# Side-chain swaps in a minibinder for a putative glycolipid-binding protein

The target is a putative glycolipid-binding domain-containing protein from the Telluria group, possibly one domain of a longer chain. Its site combines strands and loops bearing acidic, aromatic and aliphatic side chains.

Target sequence: MLRAYRWRSEDGAGLEHLSLHHRDEVIVADGVVIGDCGDGPFGCSYRICCDSGWRVRSLEVHAAGGESLVLTSDGSGRWRDGDGADQPQLTGCIDVDIAATPFTNTLPIRRLGSRLLGRTGIAVVYIPVPALAPSRLEQAYTPLPDGRYLYEGPIGAFEAVLELDADGLVLRYPALFARLDAP

Starting binder, a helical design of 67 residues: GVSTEEKFQALEDFVAGKMSFRDFQKIMLENLSKEETIKFMKIPRYSKDLKEFARKLYKFLEERAKR

Predicted starting complex, target first:
């Protein structure tokens, strides 16, 4: 099954197209993004492959005119780079947070599913764009009664109430993103 | 409304651990334009630590004060 999702940035300078594809036991997300995370305009593409439990198994990010990042994971918190070298600083992370896109907010929500009953802290591989230097950060998600989620970013310095569609894809991310052609 | 000096003081208080993020954010959002609000919200979302956050936010307030 293949679905397409598009977002605009609220600053008027960004746009994303995501192709989300379910094949056999694999979920593949292919995104193309232009935007500005506060450090200047960028263009990038990404591919995230998950197993059927929505655990990230591989990640590629390519910044136009810049760096590329390749990471793989066993789905249980062990990470390696594109050459197979261990990345112990990322140990314990299951999900990724690519700064350029709201798609990666879907990952913990779909992975946790019915287990997401109250405020749940997670460790993520944070990937700033276009720098692509990954680091481990902690986030939290809290389900709200109206089908929304309170997202708390790292170091207690950011929170937002995310509105998601029935598939867990962002419809509204206050001040940052809005879904185009939302159902 | 909230003055520029009050916003600088709130930032100093937040960095020092004397103010919650929620109270800090409320003060910071007062009297911002839509464009300023979007620019402000990117700073905490895309900063990886408190040092980077504070540096970017001081710069934001300094540029705003020059208007």
């Amino acid at each position: 099954m293949l679905r397409a999702y598009r977002w605009r940035s609220e600053d008027g300078a960004g746009l994303e197209h995501l192709s989300l594809h379910h094949r056999d036991e694999v979920i593949v997300a292919d995104g193309v993004v232009i935007g500005d995370c506060g450090d200047g305009p960028f263009g990038c593409s990404y591919r995230i492959c998950c197993d059927s439990g929505w655990r990230v198994r591989s990640l590629e990010v390519h910044a136009a005119g810049g760096e590329s990042l390749v990471l793989t994971s066993d789905g249980s918190g062990r990470w390696r780079d594109g050459d197979g070298a261990d990345q112990p600083q990322l140990t314990g992370c299951i999900d990724v947070d690519i700064a350029a896109t709201p798609f990666t907010n879907t990952l913990p929500i779909r992975r946790l599913g019915s287990r997401l009953l109250g405020r749940t802290g997670i460790a993520v591989v944070y990937i700033p764009v276009p720098a692509l230097a990954p680091s481990r950060l902690e986030q939290a998600y809290t389900p709200l009664p109206d089908g929304r989620y309170l997202y708390e970013g790292p170091i207690g310095a950011f929170e937002a109430v995310l509105e998601l569609d029935a598939d867990g894809l962002v419809l509204r991310y206050p001040a940052l993103f809005a879904r185009l052609d939302a159902p | 409304g909230v003055s520029t000096e009050e916003k600088f003081q709130a930032l100093e208080d937040f960095v020092a651990g004397k103010m919650s993020f929620r109270d800090f954010q409320k003060i910071m959002l007062e009297n911002l334009s839509k464009e300023e609000t979007i620019k402000f919200m990117k700073i905490p979302r895309y900063s990886k630590d408190l040092k980077e956050f504070a540096r970017k936010l001081y710069k934001f307030l300094e540029e705003r004060a020059k208007r």

All structures and binding outcomes here are computed, not measured. Each round swaps binder residues in the incumbent, the best design so far, and is compared with it.

## Round 1: Arg45→Leu

What does leucine do at this helix 3 position?

Prediction: The variant binds worse and is dropped. Leucine still meets target Phe158 and Leu176, but cannot reproduce arginine's salt bridge to target Asp97 or hydrogen bond to Tyr173. Nonpolar contact alone appears insufficient.

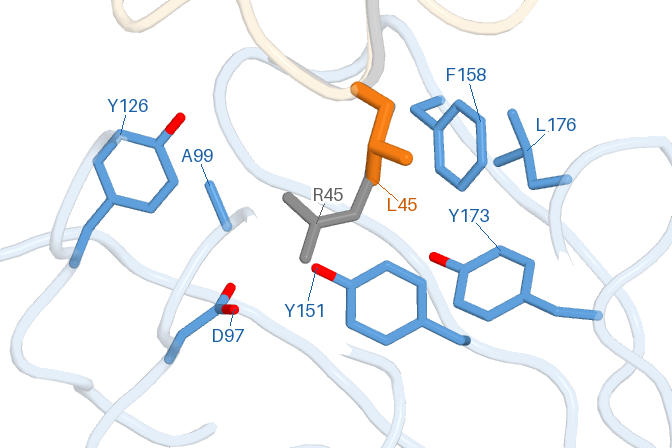
Arg45→Leu near target Asp97, Phe158 and Tyr173, with the old side chain gray, the new one orange and target residues blue. These views use one predicted model apiece and draw its polar contacts as dashes; the discussion ignores those that don't recur across predictions.

## Round 2: Phe21→Lys

How does lysine fare in helix 2?

Prediction: It ranks far lower and is discarded. Phenylalanine lies against target Ala157, Phe158 and Glu159, and losing its broad face may be costly. The lysine variant cannot be placed reliably, so the cause is uncertain.

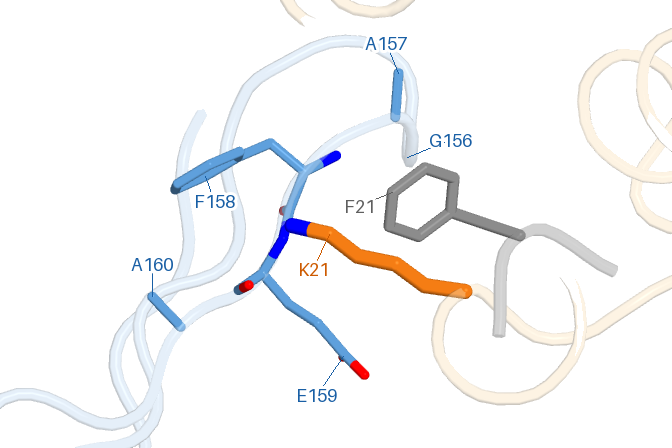
Phe21→Lys, overlaid on the earlier design's pose, near target Ala157, Phe158 and Glu159.

## Round 3: Arg45→Gln

What follows from a neutral, polar residue at 45?

Prediction: The modelled interface deteriorates sharply, and Arg45 stays. Glutamine keeps target Tyr173 and Leu176 but loses Asp97 and Phe158. Binder Pro44, Tyr46 and Lys56 also lose interactions, suggesting wider loosening.

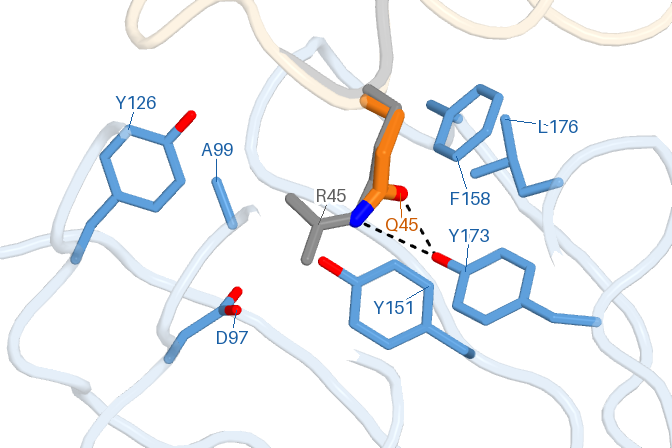
Arg45→Gln near target Asp97, Tyr173 and Leu176.

## Round 4: Pro44→Ala

How does alanine compare with proline in helix 3?

Prediction: The swap stabilizes the complex and enters the incumbent. Proline touches target Ala157 and Phe158, alanine only Phe158, while binder Lys42 gains target Cys37. Alanine's greater compatibility with a helix may explain more than these contacts do.

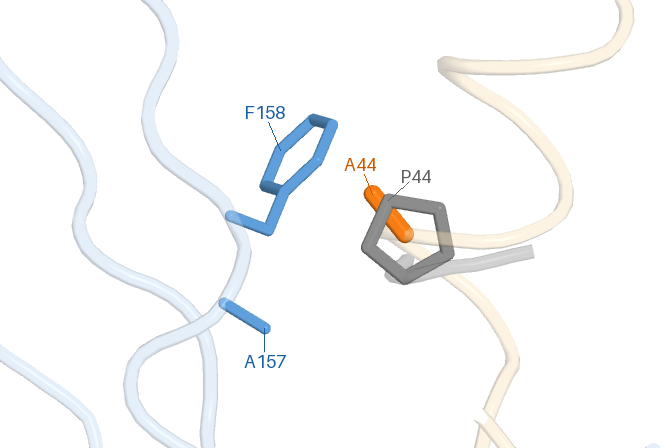
Pro44→Ala beside target Ala157 and Phe158.

## Round 5: Met41→Ile/Lys42→Gln

What happens when these helix 3 neighbours change together?

Prediction: Binding weakens, so neither is kept. Isoleucine retains target Phe158 and Ala175 and adds Leu176. Glutamine preserves the hydrogen bond to target Asp36's backbone, but loses Cys37 and replaces the Asp11 salt bridge with a hydrogen bond. Either swap could be responsible.

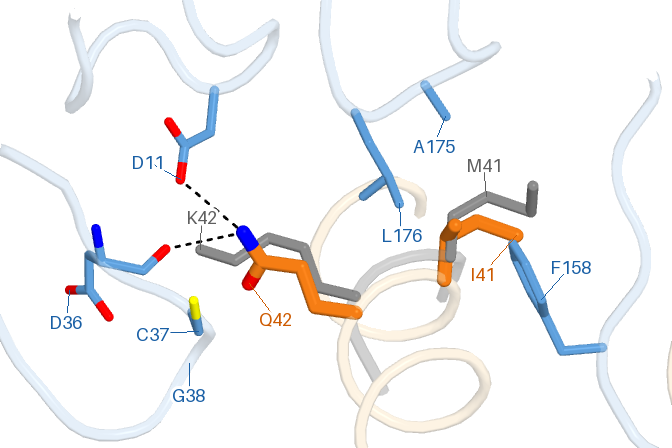
Met41→Ile/Lys42→Gln near target Asp11, Asp36, Phe158 and Leu176.

## Round 6: Arg22→Gln

What is the effect of removing this helix 2 charge?

Prediction: The ranking is essentially unchanged, and the incumbent stands. Arginine's salt bridge to target Glu159 gives way to a glancing contact, so that bridge seems to contribute little.

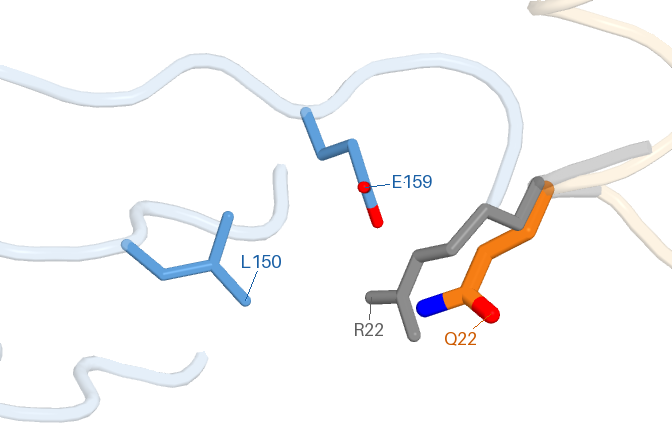
Arg22→Gln near target Leu150 and Glu159.

## Round 7: Arg22→Gln/Gln25→His

What if the same swap accompanies histidine one turn along?

Prediction: The pair binds better, and both carry forward. Gln22 again gives up the salt bridge. Whereas Gln25 only grazes target Phe158 and Glu159, histidine hydrogen-bonds to the backbone of Ala157. Binder Arg45 also gains target Tyr151. Since Gln22 alone is neutral, histidine probably supplies the benefit.

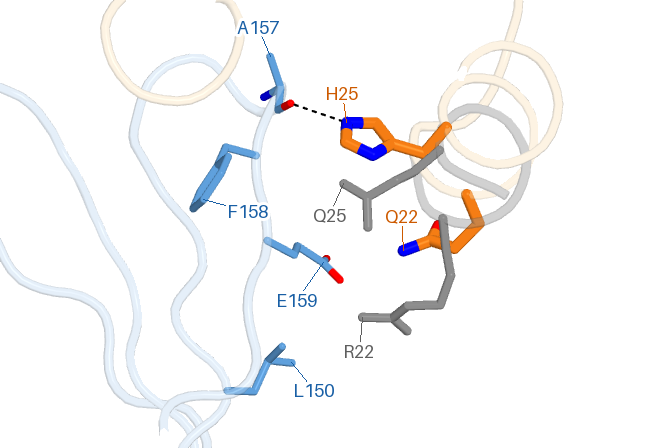
Arg22→Gln/Gln25→His near target Ala157, Phe158 and Glu159.

## Round 8: Gln22→Met

How does a nonpolar side chain do at 22?

Prediction: The modelled interface is about as good, and Gln22 remains. Glutamine merely brushes target Glu159 and methionine makes no lasting contact, consistent with a peripheral position.

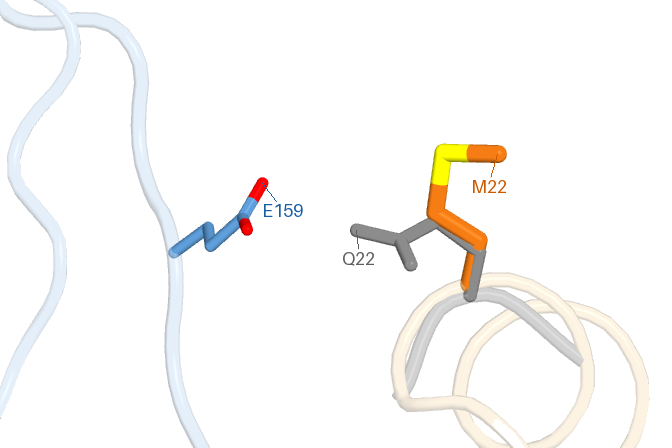
Gln22→Met near target Glu159.

## Round 9: Phe14→Asn/Leu50→Tyr

What comes of these swaps in helices 1 and 4?

Prediction: They destabilize the complex and are set aside. Asparagine loses phenylalanine's contact with target Ala157, while tyrosine, like leucine, only skims target Ile155. Binder Arg45 loses target Tyr151, though small contacts appear elsewhere. Neither swap is isolated, and the contacts offer no clear cause.

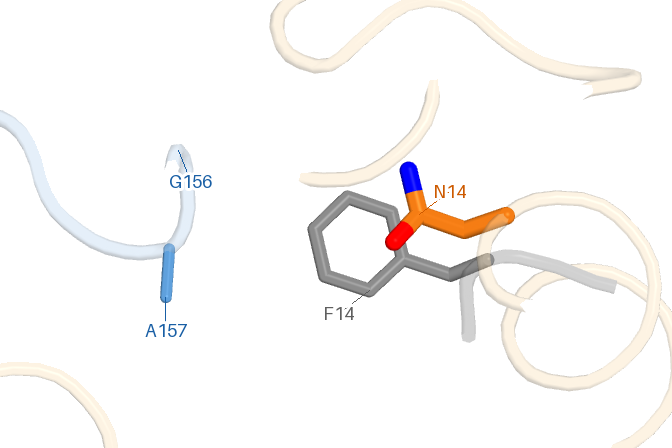
Phe14→Asn near target Gly156 and Ala157.

## Round 10: Phe14→Ile/Lys42→Met

What do two aliphatic replacements do?

Prediction: The variant ranks about level, leaving the incumbent in place. Isoleucine loses target Ala157, which binder His25 and Ala44 now lean against. Methionine forfeits lysine's salt bridge and hydrogen bond but still touches target Asp11 and Cys37 and adds Leu176. New nonpolar contact may offset the losses.

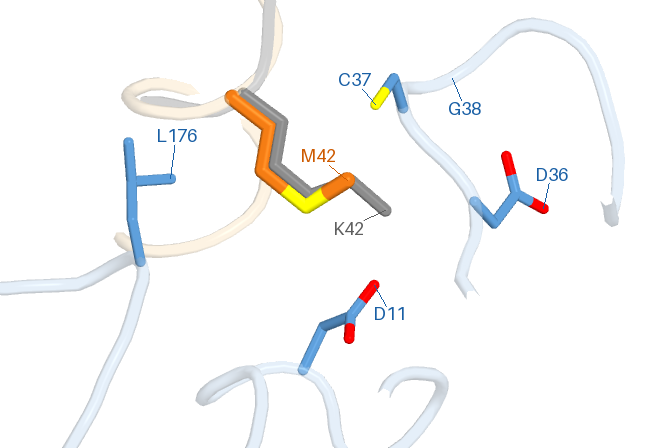
Lys42→Met near target Asp11, Cys37 and Leu176.

## Round 11: Phe21→Tyr

What difference does a hydroxyl on this ring make?

Prediction: Binding is weaker, and Phe21 is retained. Tyrosine keeps phenylalanine's partners, adds target Gly156 and hydrogen-bonds to Glu159's backbone, while binder Arg45 loses target Tyr151. These contacts do not readily explain the decline.

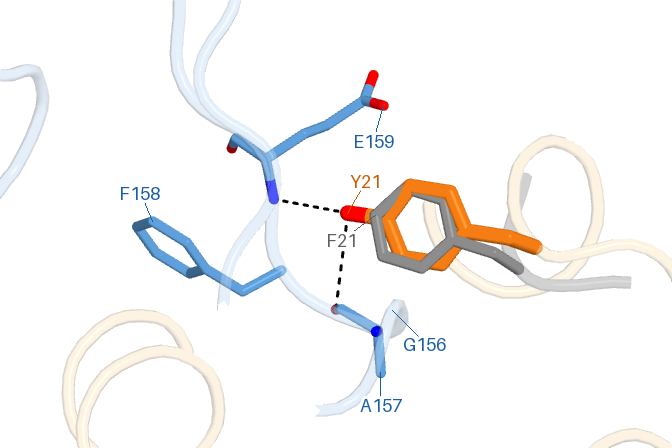
Phe21→Tyr beside target Gly156, Ala157, Phe158 and Glu159.

## Round 12: Phe21→Arg

How does arginine fare at the same position?

Prediction: The modelled interface improves, making this the incumbent. Arginine preserves the ring's contacts with target Ala157, Phe158 and Glu159, and forms salt bridges to Glu152 and Glu159. Binder His25 and Ile38 gain contacts, although Arg45, Tyr46 and Phe53 lose some. Unlike lysine, arginine ends in a broad, flat group, which may let it cover the loop while pairing with both acids.

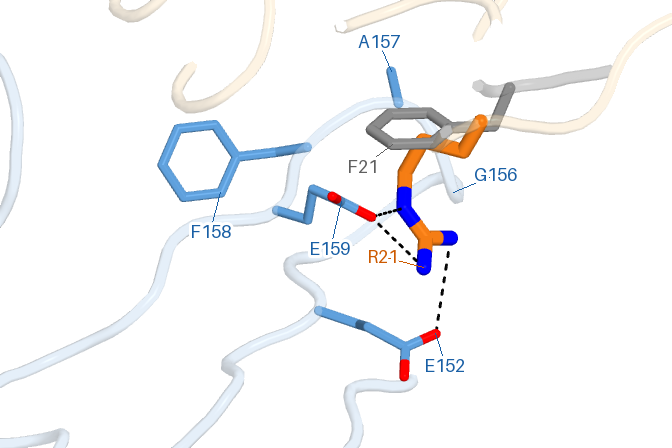
Phe21→Arg near target Glu152, Ala157, Phe158 and Glu159.

## Round 13: Arg45→Glu

What does reversing the charge at 45 do?

Prediction: The design binds worse and is not adopted. Glutamate keeps target Phe158, Leu176 and the Tyr173 hydrogen bond, but puts negative charge beside Asp97. Every replacement tried loses that salt bridge, suggesting it matters, though charge alone cannot explain glutamine's steeper fall.

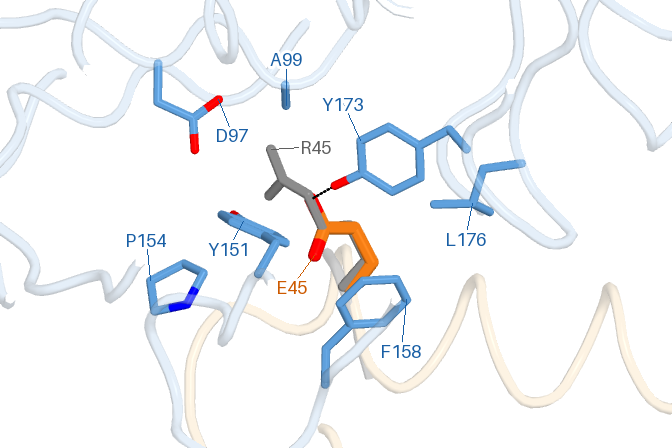
Arg45→Glu near target Asp97, Phe158, Tyr173 and Leu176.

## Round 14: Gln22→Ser/Ile38→Leu

How does serine at 22 combine with leucine in helix 3?

Prediction: The combination ranks lower, and the incumbent holds. Serine loses the faint touch on target Glu159, while leucine keeps isoleucine's partners, target Glu10, Asp11 and Ala175. Binder Arg21 and His25 lose contacts as residues 44 to 46 gain some. The binder may shift subtly, but neither swap can be singled out.

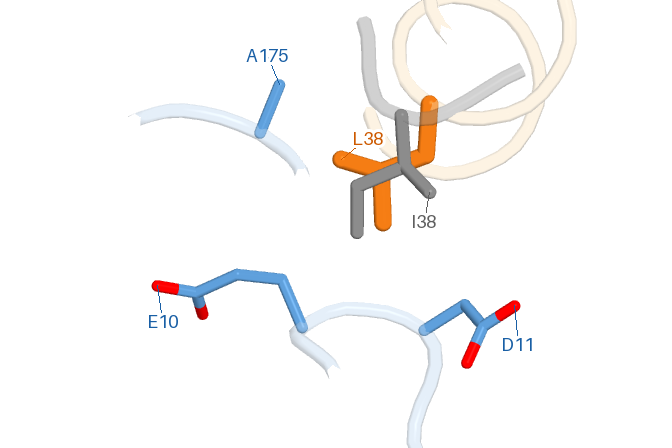
Ile38→Leu near target Glu10, Asp11 and Ala175.

## Round 15: Arg21→Lys/Ile38→Arg

What results from lysine at 21 with arginine at 38?

Prediction: The pair greatly destabilizes the complex and is rejected. Lysine keeps target Ala157 and the Glu152 salt bridge but loses Phe158 and Glu159. Arg38 touches target Glu10 and Asp11 without forming salt bridges, and loses Ala175. Round 2 makes lysine a suspect, though both swaps may contribute.

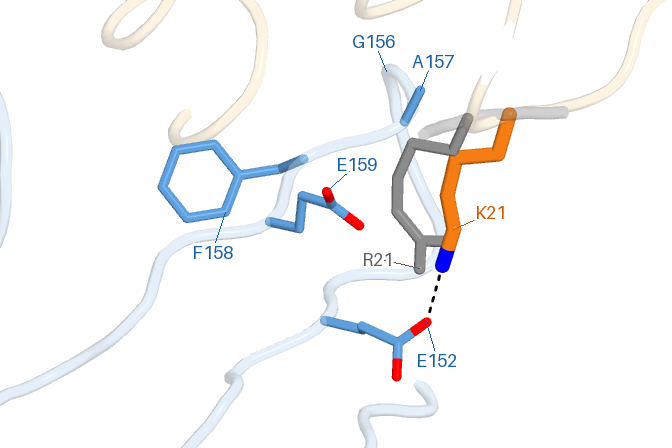
Arg21→Lys near target Glu152, Ala157, Phe158 and Glu159.

## The resulting design

The overall best comes from round 12 and carries Phe21→Arg/Arg22→Gln/Gln25→His/Pro44→Ala. It is predicted to bind far better than the start, with a confidently modelled interface.

Final sequence: GVSTEEKFQALEDFVAGKMSRQDFHKIMLENLSKEETIKFMKIARYSKDLKEFARKLYKFLEERAKR

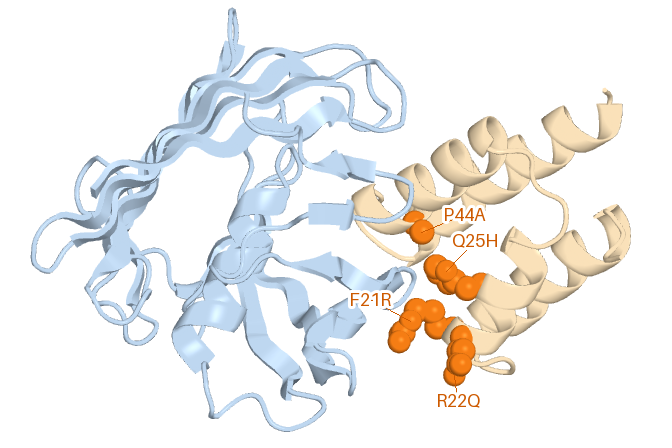
The final complex, with the target pale blue, the binder pale orange and side chains that differ from the start as orange spheres.

## What this target wants

The predictions favor arginines at binder positions 21 and 45, both touching target Phe158 while pairing with acids: Glu152 and Glu159 for Arg21, Asp97 for Arg45. They also favor histidine at 25, reaching the backbone of target Ala157, and alanine over proline at 44.

Binder Ile38 and Met41 supply nonpolar contact around target Ala175, and Phe14 and Phe53 meet Ala157. Binder Lys42 pairs with target Asp11, though methionine is tolerated alongside Ile14. Binder Tyr46 covers target Cys37 and Ala99, and Lys56 pairs with Asp39, but neither is varied here. Position 22 accepts arginine, glutamine or methionine.

The predictions disfavor lysine or tyrosine at 21, and leucine, glutamine or glutamate at 45. At this site, they appear to reward positive charge most when the same side chain also covers the neighbouring nonpolar surface.